Researcher: An exposed strand edge offers backbone groups that need hydrogen-bond partners, while the aromatic and charged side chains beside it need quite different company. How does one small protein satisfy both? Our target is a predicted thioesterase, possibly one domain of it, and our design is a 94-residue minibinder.

Target sequence: MTNFVWTLRVYWEDTDAGGVVFYANYLKFFERARTEWLRALGIEQQSLADEAGVVFIVRSTAVDYNAPARLDDQLEIRTRIDRVGPASVQFTQEAWRGELMLASGAIRVGCVDRSTFRPAPIPDPVLATIKSAR

Starting binder: GREIRTYDFDLPGGVRAHVIMDRIAVPAREAKRRGLLPQDSKDPAAYLVKVTITKRDAATGVVLNELEMRKFVTPDYLRRLIAILGELVAEDAR

Predicted structure:
């Protein structure tokens, strides 16, 4: 099972009035990590949209929040692929501070036609690349 | 006890969001034993909160996306969460 690791530092803008990361911002951290993971595989999402007419969209997200993150914390966002279908990818993503897991999420991403937003197949070269990275 | 509340939002782009907030009170004694409230807390309970947001195309009813979040929260945090539901729903549009 392969984890892609993307590291970030919590900035003031990521925190709420209570001094901790607002938990909806973990969704942004997860999205950035998925974007960087795809880029590391040579998959640029703008190129998919422009050349193949498809985009990835989040279909469902379920997140459990275990502990807070605060300003200046350095987080590891760990991303792995659980399942790959012809038009969908199921991710597990976790936010860690050192050896403490702060949040865990299950994210299902769908491939859709960029103009209609109806399901569309992941282009074969992209699908093969994603499968090999599992 | 358990309390369930629902909310509906009209969002830009012809999107409708349905929110279910399901909360379960955990009495202070139990919450303190589990380390979920400070031992000196004056709160009578803490809450296990599940928020489910389903976004649909308003014209077709097709589900566009779903978000589920679970968190153990203090009463103060719960009030803040309720106060910002509209922002939370809008964030999921990204």

Modeller: All the structures and binding effects we discuss are computed, and none is measured. The binder's fourth strand pairs with the target strand from Arg59 to Tyr65, while its second helix lies against target Phe22 and Tyr23. Each candidate is compared with the parent sequence, meaning the best design so far.

Researcher: What do E66W and R70H, both on the fourth strand, do?

Modeller: Predicted binding is far weaker. In the parent, both positions pair with the target backbone, and binder Arg70 forms a salt bridge with target Asp64. The candidate has no reliable placement. Histidine, shorter and mostly neutral, probably cannot keep that bridge, but either mutation could contribute.

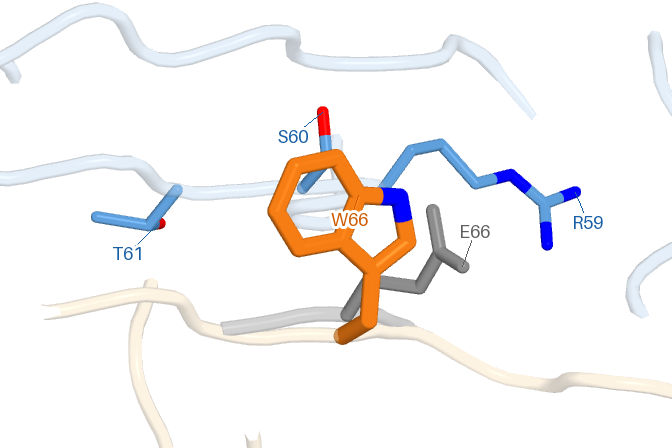
E66W beside target Arg59, Ser60 and Thr61, with the old side chain gray, the new one orange and target residues blue. These views use one predicted model apiece and draw its polar contacts as dashes; the description keeps to bonds found in a majority of the models.

Researcher: And E66T with K71T, along the same strand?

Modeller: Predicted affinity decreases sharply, and the binder's position becomes uncertain. In the parent, Glu66 touches target Ser60, and Lys71 lies against target Tyr23 and Tyr65. Threonine branches close to the backbone and may fit poorly at one of these sites, though this pair cannot tell us which.

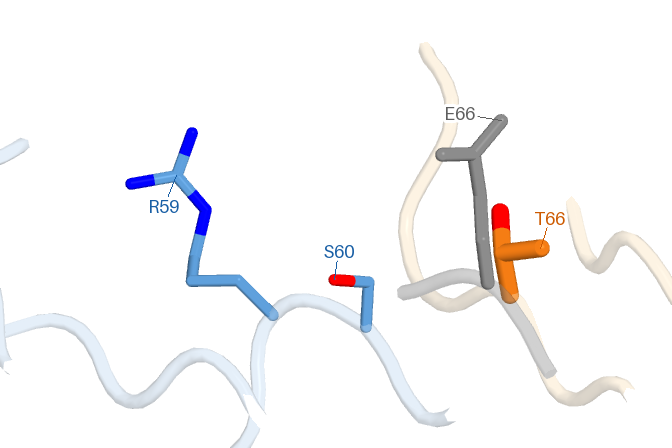
E66T with target Arg59 and Ser60.

Researcher: How about R70Y with Y77K, in the second helix?

Modeller: This is expected to be a much weaker binder, with no trustworthy arrangement on the target. It gives up the charge facing target Asp64 and the ring resting against target Tyr23. Either loss could matter.

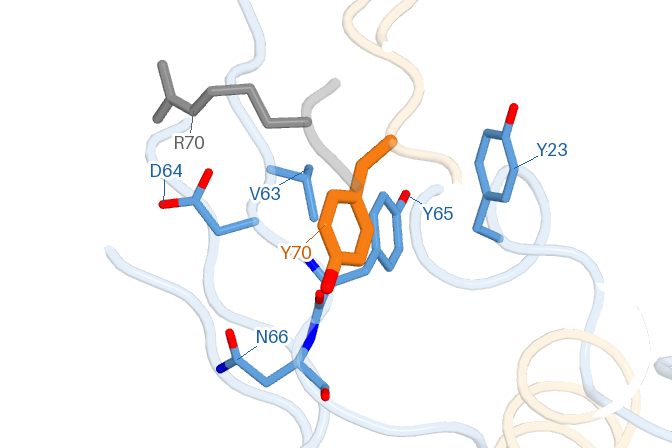
R70Y laid onto the parent's pose, with target Tyr23, Val63, Asp64, Tyr65 and Asn66.

Researcher: What if E66T accompanies its strand neighbour E68R?

Modeller: Predicted binding is about the same, so the parent stays. Binder Thr66 keeps the backbone hydrogen bonds to target Arg59 and Thr61, though it leaves Ser60. Binder Arg68 keeps those to target Thr61 and Val63 and still touches Ala62. Backbone pairing apparently survives even a charge reversal here. That makes K71T the likelier cause of the earlier loss with E66T.

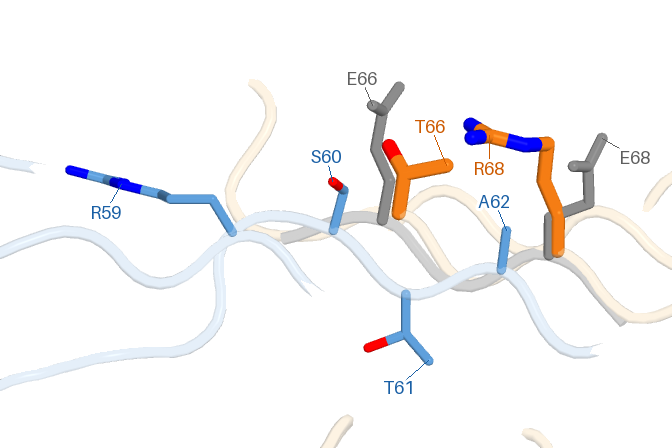
E68R and E66T along target Arg59, Ser60, Thr61 and Ala62.

Researcher: What about L67A and R70L on that strand?

Modeller: By the model, this candidate is far less likely to bind, and it finds no settled position. Binder Leu67 sits against target Leu27 and Thr61 in the parent, so alanine probably leaves a gap. Leucine at 70, meanwhile, offers target Asp64 no charge. The effects are not separated.

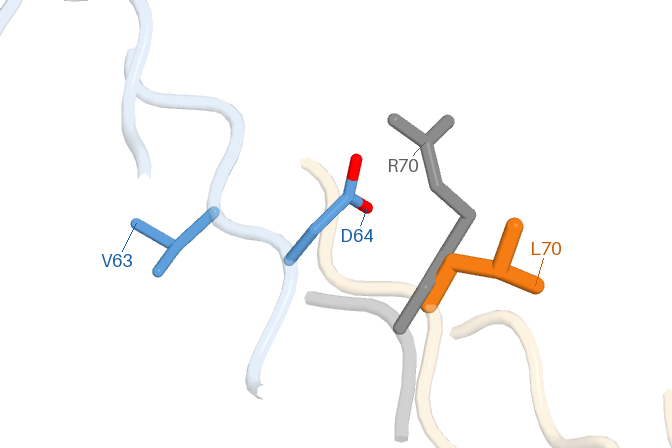
R70L superimposed on the parent's pose, with target Val63 and Asp64.

Researcher: How do L64E in the strand and L81W in the helix fare?

Modeller: Predicted binding is weaker, with no dependable complex to inspect. The parent's Leu64 hydrogen-bonds through its backbone to target Arg59, and its Leu81 meets target Tyr23. Tryptophan may be too bulky beside that ring, but the new glutamate could also be responsible.

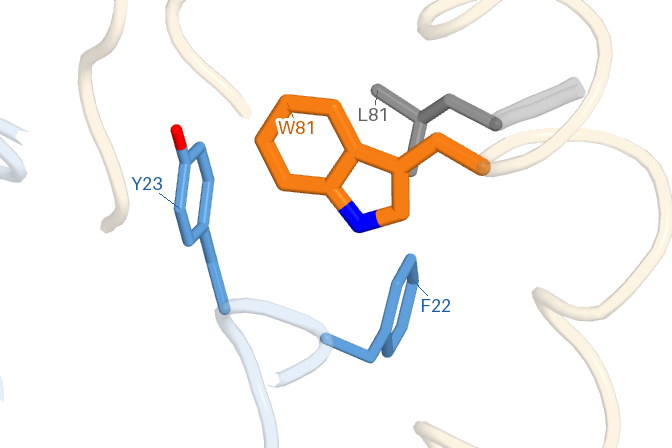
L81W near target Phe22 and Tyr23.

Researcher: What comes of L67F with A93G, in the terminal loop?

Modeller: The modelled interface improves, and this becomes the parent sequence. Binder Phe67 keeps target Leu27 and Thr61 and also reaches Tyr23, so the larger ring plausibly fills this mostly nonpolar patch better. Binder Arg70 settles against target Asp64, while binder Lys71 loses target Tyr23. Position 93 has no steady contact before or after, but glycine's flexibility may still contribute.

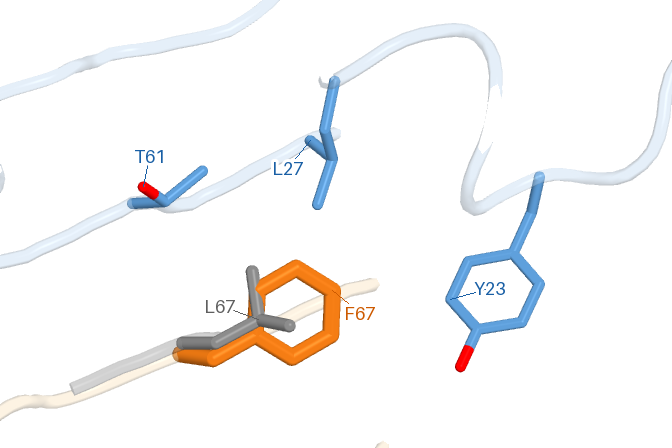
L67F among target Tyr23, Leu27 and Thr61.

Researcher: On that parent, what about M69L in the strand and L88M in the helix?

Modeller: Predicted affinity decreases. Binder Leu69 touches target Tyr23 and Tyr65, as methionine does. Binder Leu88 meets target Phe22 and Tyr23, whereas Met88 retains only Tyr23. Both swaps stay hydrophobic, which suggests that shape matters at one or both positions.

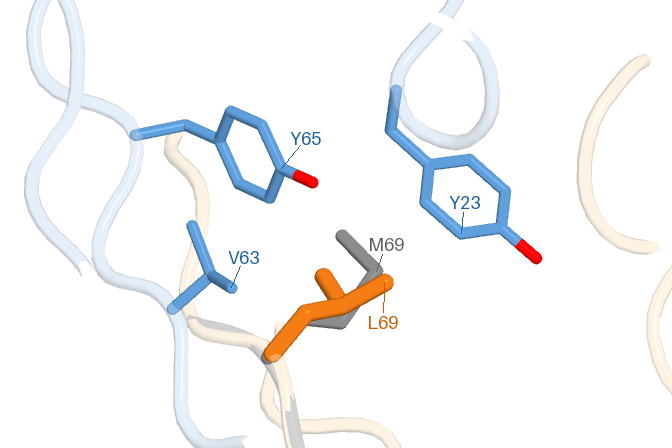
M69L with target Tyr23, Val63 and Tyr65.

Researcher: And F72P alone, toward the end of the strand?

Modeller: Predicted binding is stronger, and the mutation is carried forward. Phenylalanine and proline both merely graze target Tyr65, so the contacts do not explain it. Proline restricts the backbone and might favor a suitable local shape, but that is conjecture.

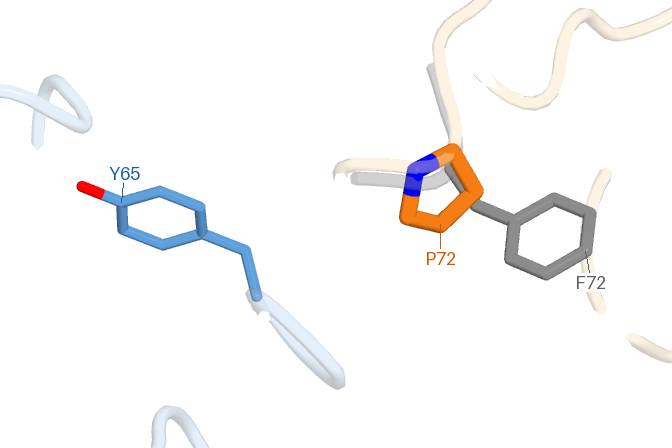
F72P beside target Tyr65.

Researcher: What happens with L64S and L88F?

Modeller: The modelled interface deteriorates severely, leaving no credible docking. The parent's Leu64 only brushes target Arg59, while its Leu88 rests on target Tyr23. Crowding by the rigid ring at 88 is possible, although serine could also unsettle the strand.

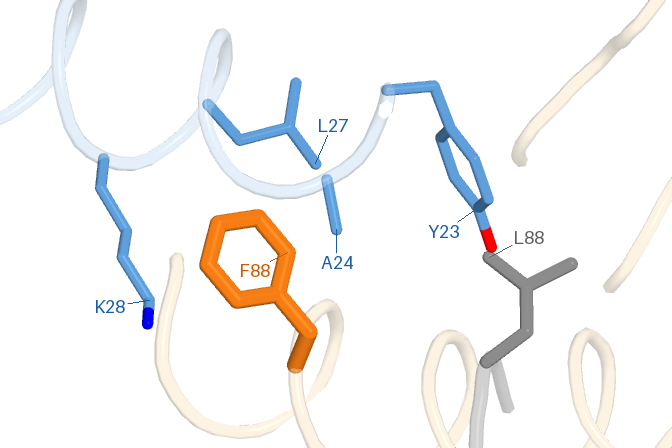
L88F placed on the parent's pose, with target Tyr23, Ala24, Leu27 and Lys28.

Researcher: What does R70F do by itself?

Modeller: It makes predicted binding far weaker, and the binder cannot be placed with confidence. Here position 70 is isolated. Phenylalanine has the backbone groups to pair with target Val63 and Tyr65, but cannot form a salt bridge with Asp64. Losing that charge pair is the likely cause, and it fits the histidine, tyrosine and leucine candidates too.

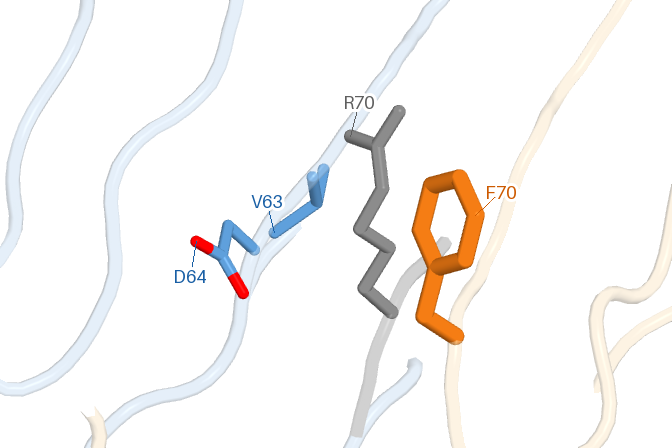
R70F opposite target Val63 and Asp64.

Researcher: How about F67Y with E91I, in the terminal loop?

Modeller: Predicted affinity decreases greatly. Binder Tyr67 keeps target Leu27 and Thr61 and adds a hydrogen bond to Tyr65. Binder Ile91 touches target Ala24, whereas Glu91 has no steady partner in this parent, despite bridging to target Lys28 in the starting design. These added contacts do not explain the loss.

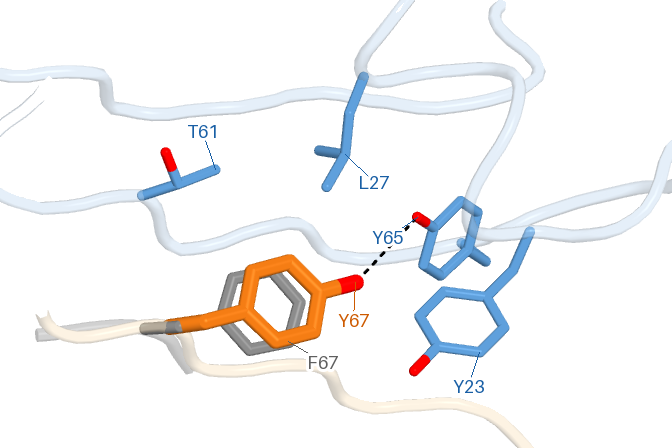
F67Y with target Tyr23, Leu27, Thr61 and Tyr65.

Researcher: What about Y77E and I84N, both in the second helix?

Modeller: This is expected to be a much stronger binder, and it becomes the parent sequence. Binder Tyr77 only skims target Asp16, Phe22 and Tyr23, and Glu77 skims just Tyr23. Binder Asn84 meets target Phe22, as isoleucine does.

Elsewhere, binder Lys71 regains target Tyr23, binder Arg80 reaches target Gly18, and binder Glu87 meets target Phe22, while binder Glu66 leaves target Ser60. The helix may sit better against the target loop, but neither mutation can be credited alone.

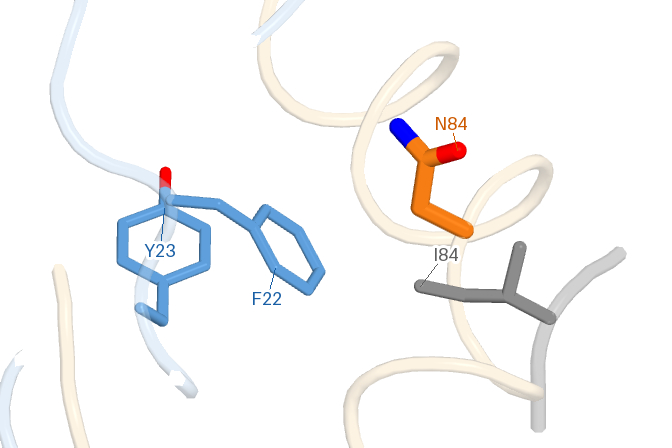
I84N beside target Phe22 and Tyr23.

Researcher: Back on the strand, what does E68M do?

Modeller: Predicted affinity is essentially unchanged, so glutamate stays. Methionine keeps the backbone bonds to target Thr61 and Val63 and the contact with Ala62. As with arginine, this suggests that the backbone does most of the work here.

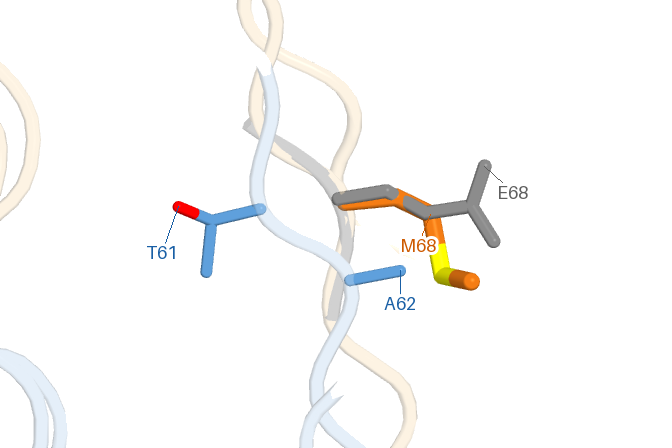
E68M with target Thr61 and Ala62.

Researcher: And E66I together with L88Q?

Modeller: The model rates this less likely to bind. Binder Ile66 preserves the strand pairing. Binder Leu88 covers target Phe22, Tyr23 and Ala24 in this parent, but Gln88 keeps only Tyr23. Binder Arg80 loses target Gly18, and binder Glu91 loses target Ala24 and Lys28, although binder Arg94 gains a backbone hydrogen bond to target Arg34. Poorer nonpolar cover at 88 is a plausible cause, though it is not isolated.

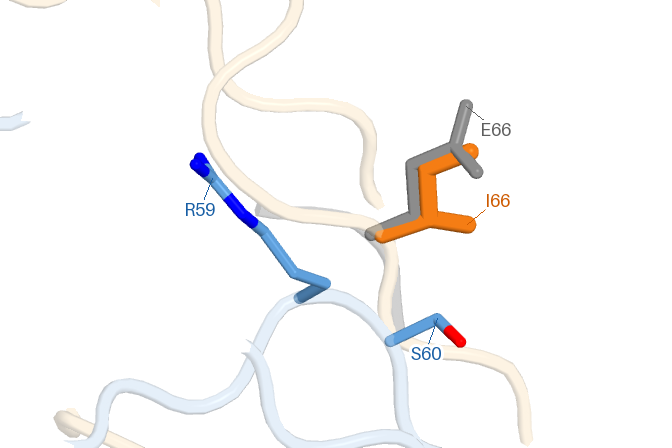
E66I near target Arg59 and Ser60.

Researcher: What is the effect of K71A alone?

Modeller: Predicted affinity increases, and alanine joins the parent sequence. It still touches target Tyr23 and Tyr65, while binder Arg80 now lies against target Asp16 and Ala17 and forms a salt bridge with Asp16. A methyl group seems sufficient beside those rings and may avoid the cost of shielding a charge from water. If K71T is harmful, its branching or hydroxyl is therefore a likelier reason than the missing lysine.

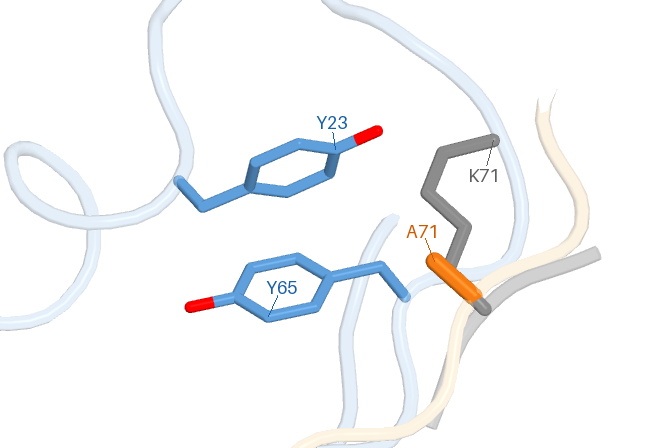
K71A with target Tyr23 and Tyr65.

Researcher: How do M69F and L88E fare?

Modeller: The modelled interface deteriorates. Binder Phe69 adds target Val63 to Tyr23 and Tyr65. Binder Glu88 still touches target Phe22 and Tyr23, and hydrogen-bonds to the backbone of Tyr23 and Ala24. Binder Phe67 gains target Tyr23 and Ala24 as well.

However, binder Asn65 trades its hydrogen bond to target Val58 for contact with Arg59, and binder Arg80 no longer nestles against target Asp16 and Ala17. Burying a carboxylate may cost more than its hydrogen bonds repay, or the new ring may shift the strand.

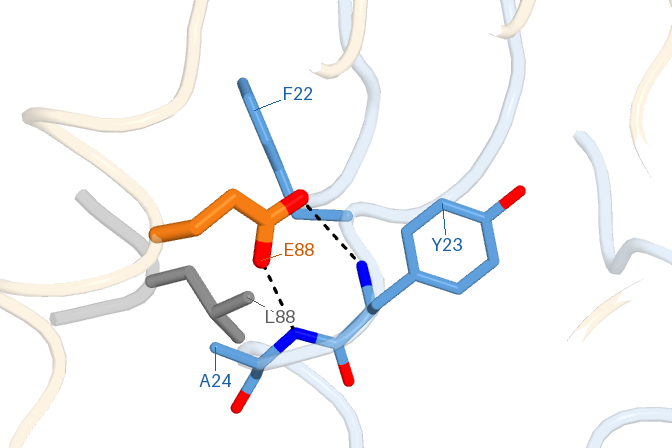
L88E beside target Phe22, Tyr23 and Ala24.

Researcher: What about E66L with F67Y?

Modeller: Predicted binding holds about level, and the parent stays. Binder Leu66 keeps the backbone pairing and adds target Ser60. Binder Tyr67 again retains target Leu27 and Thr61 and hydrogen-bonds to Tyr65, while binder Arg94 loses its hydrogen bond to target Gln45. Tyrosine thus seems tolerable, which points toward E91I in the earlier pair, although the parents differ.

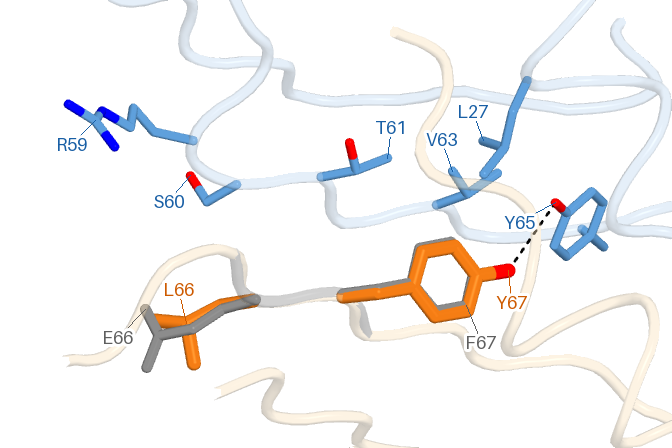
F67Y and E66L with target Leu27, Arg59, Ser60, Thr61, Val63 and Tyr65.

Researcher: Which design ranks best overall?

Modeller: The one carrying L67F, K71A, F72P, Y77E, I84N and A93G. Its predicted binding is far stronger than the starting design's, and its interface is modelled with confidence.

Final binder: GREIRTYDFDLPGGVRAHVIMDRIAVPAREAKRRGLLPQDSKDPAAYLVKVTITKRDAATGVVLNEFEMRAPVTPDELRRLIANLGELVAEDGR

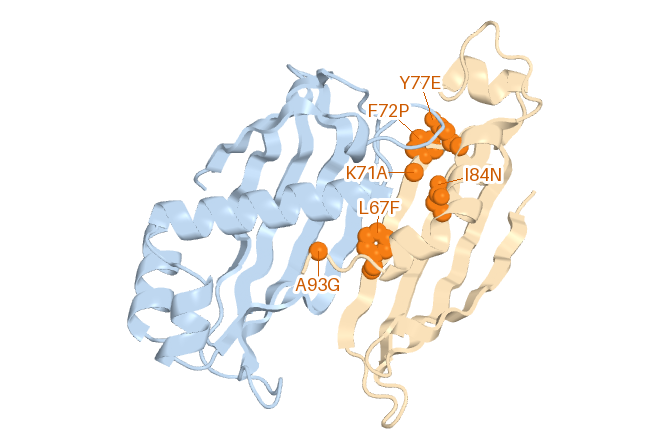
The whole final complex, with the target pale blue, the binder pale orange and side chains that differ from the start as orange spheres.

Researcher: So what does this target want from a binder?

Modeller: The predictions favor a strand that pairs with target Arg59, Thr61, Val63 and Tyr65 through the backbone of binder positions 66, 68 and 70. Positions 66 and 68 accept several side chains, but 70 favors arginine opposite target Asp64. Alternating with them, binder Phe67, Met69 and a small Ala71 supply nonpolar cover for target Leu27, Tyr23 and Tyr65.

On the binder's helix, the predictions favor leucines at 81 and 88 against target Phe22 and Tyr23, with Arg80 reaching target Asp16. They also favor binder Glu77 and Asn84 as a pair, and proline at 72 for reasons the contacts leave open.

They argue against uncharged replacements at binder position 70. Less firmly, because those mutations come in pairs, they argue against shrinking 67, placing threonine at 71, enlarging 81, or replacing Met69, Leu88 or Glu91. Extra contacts alone do not ensure stronger predicted binding at this site.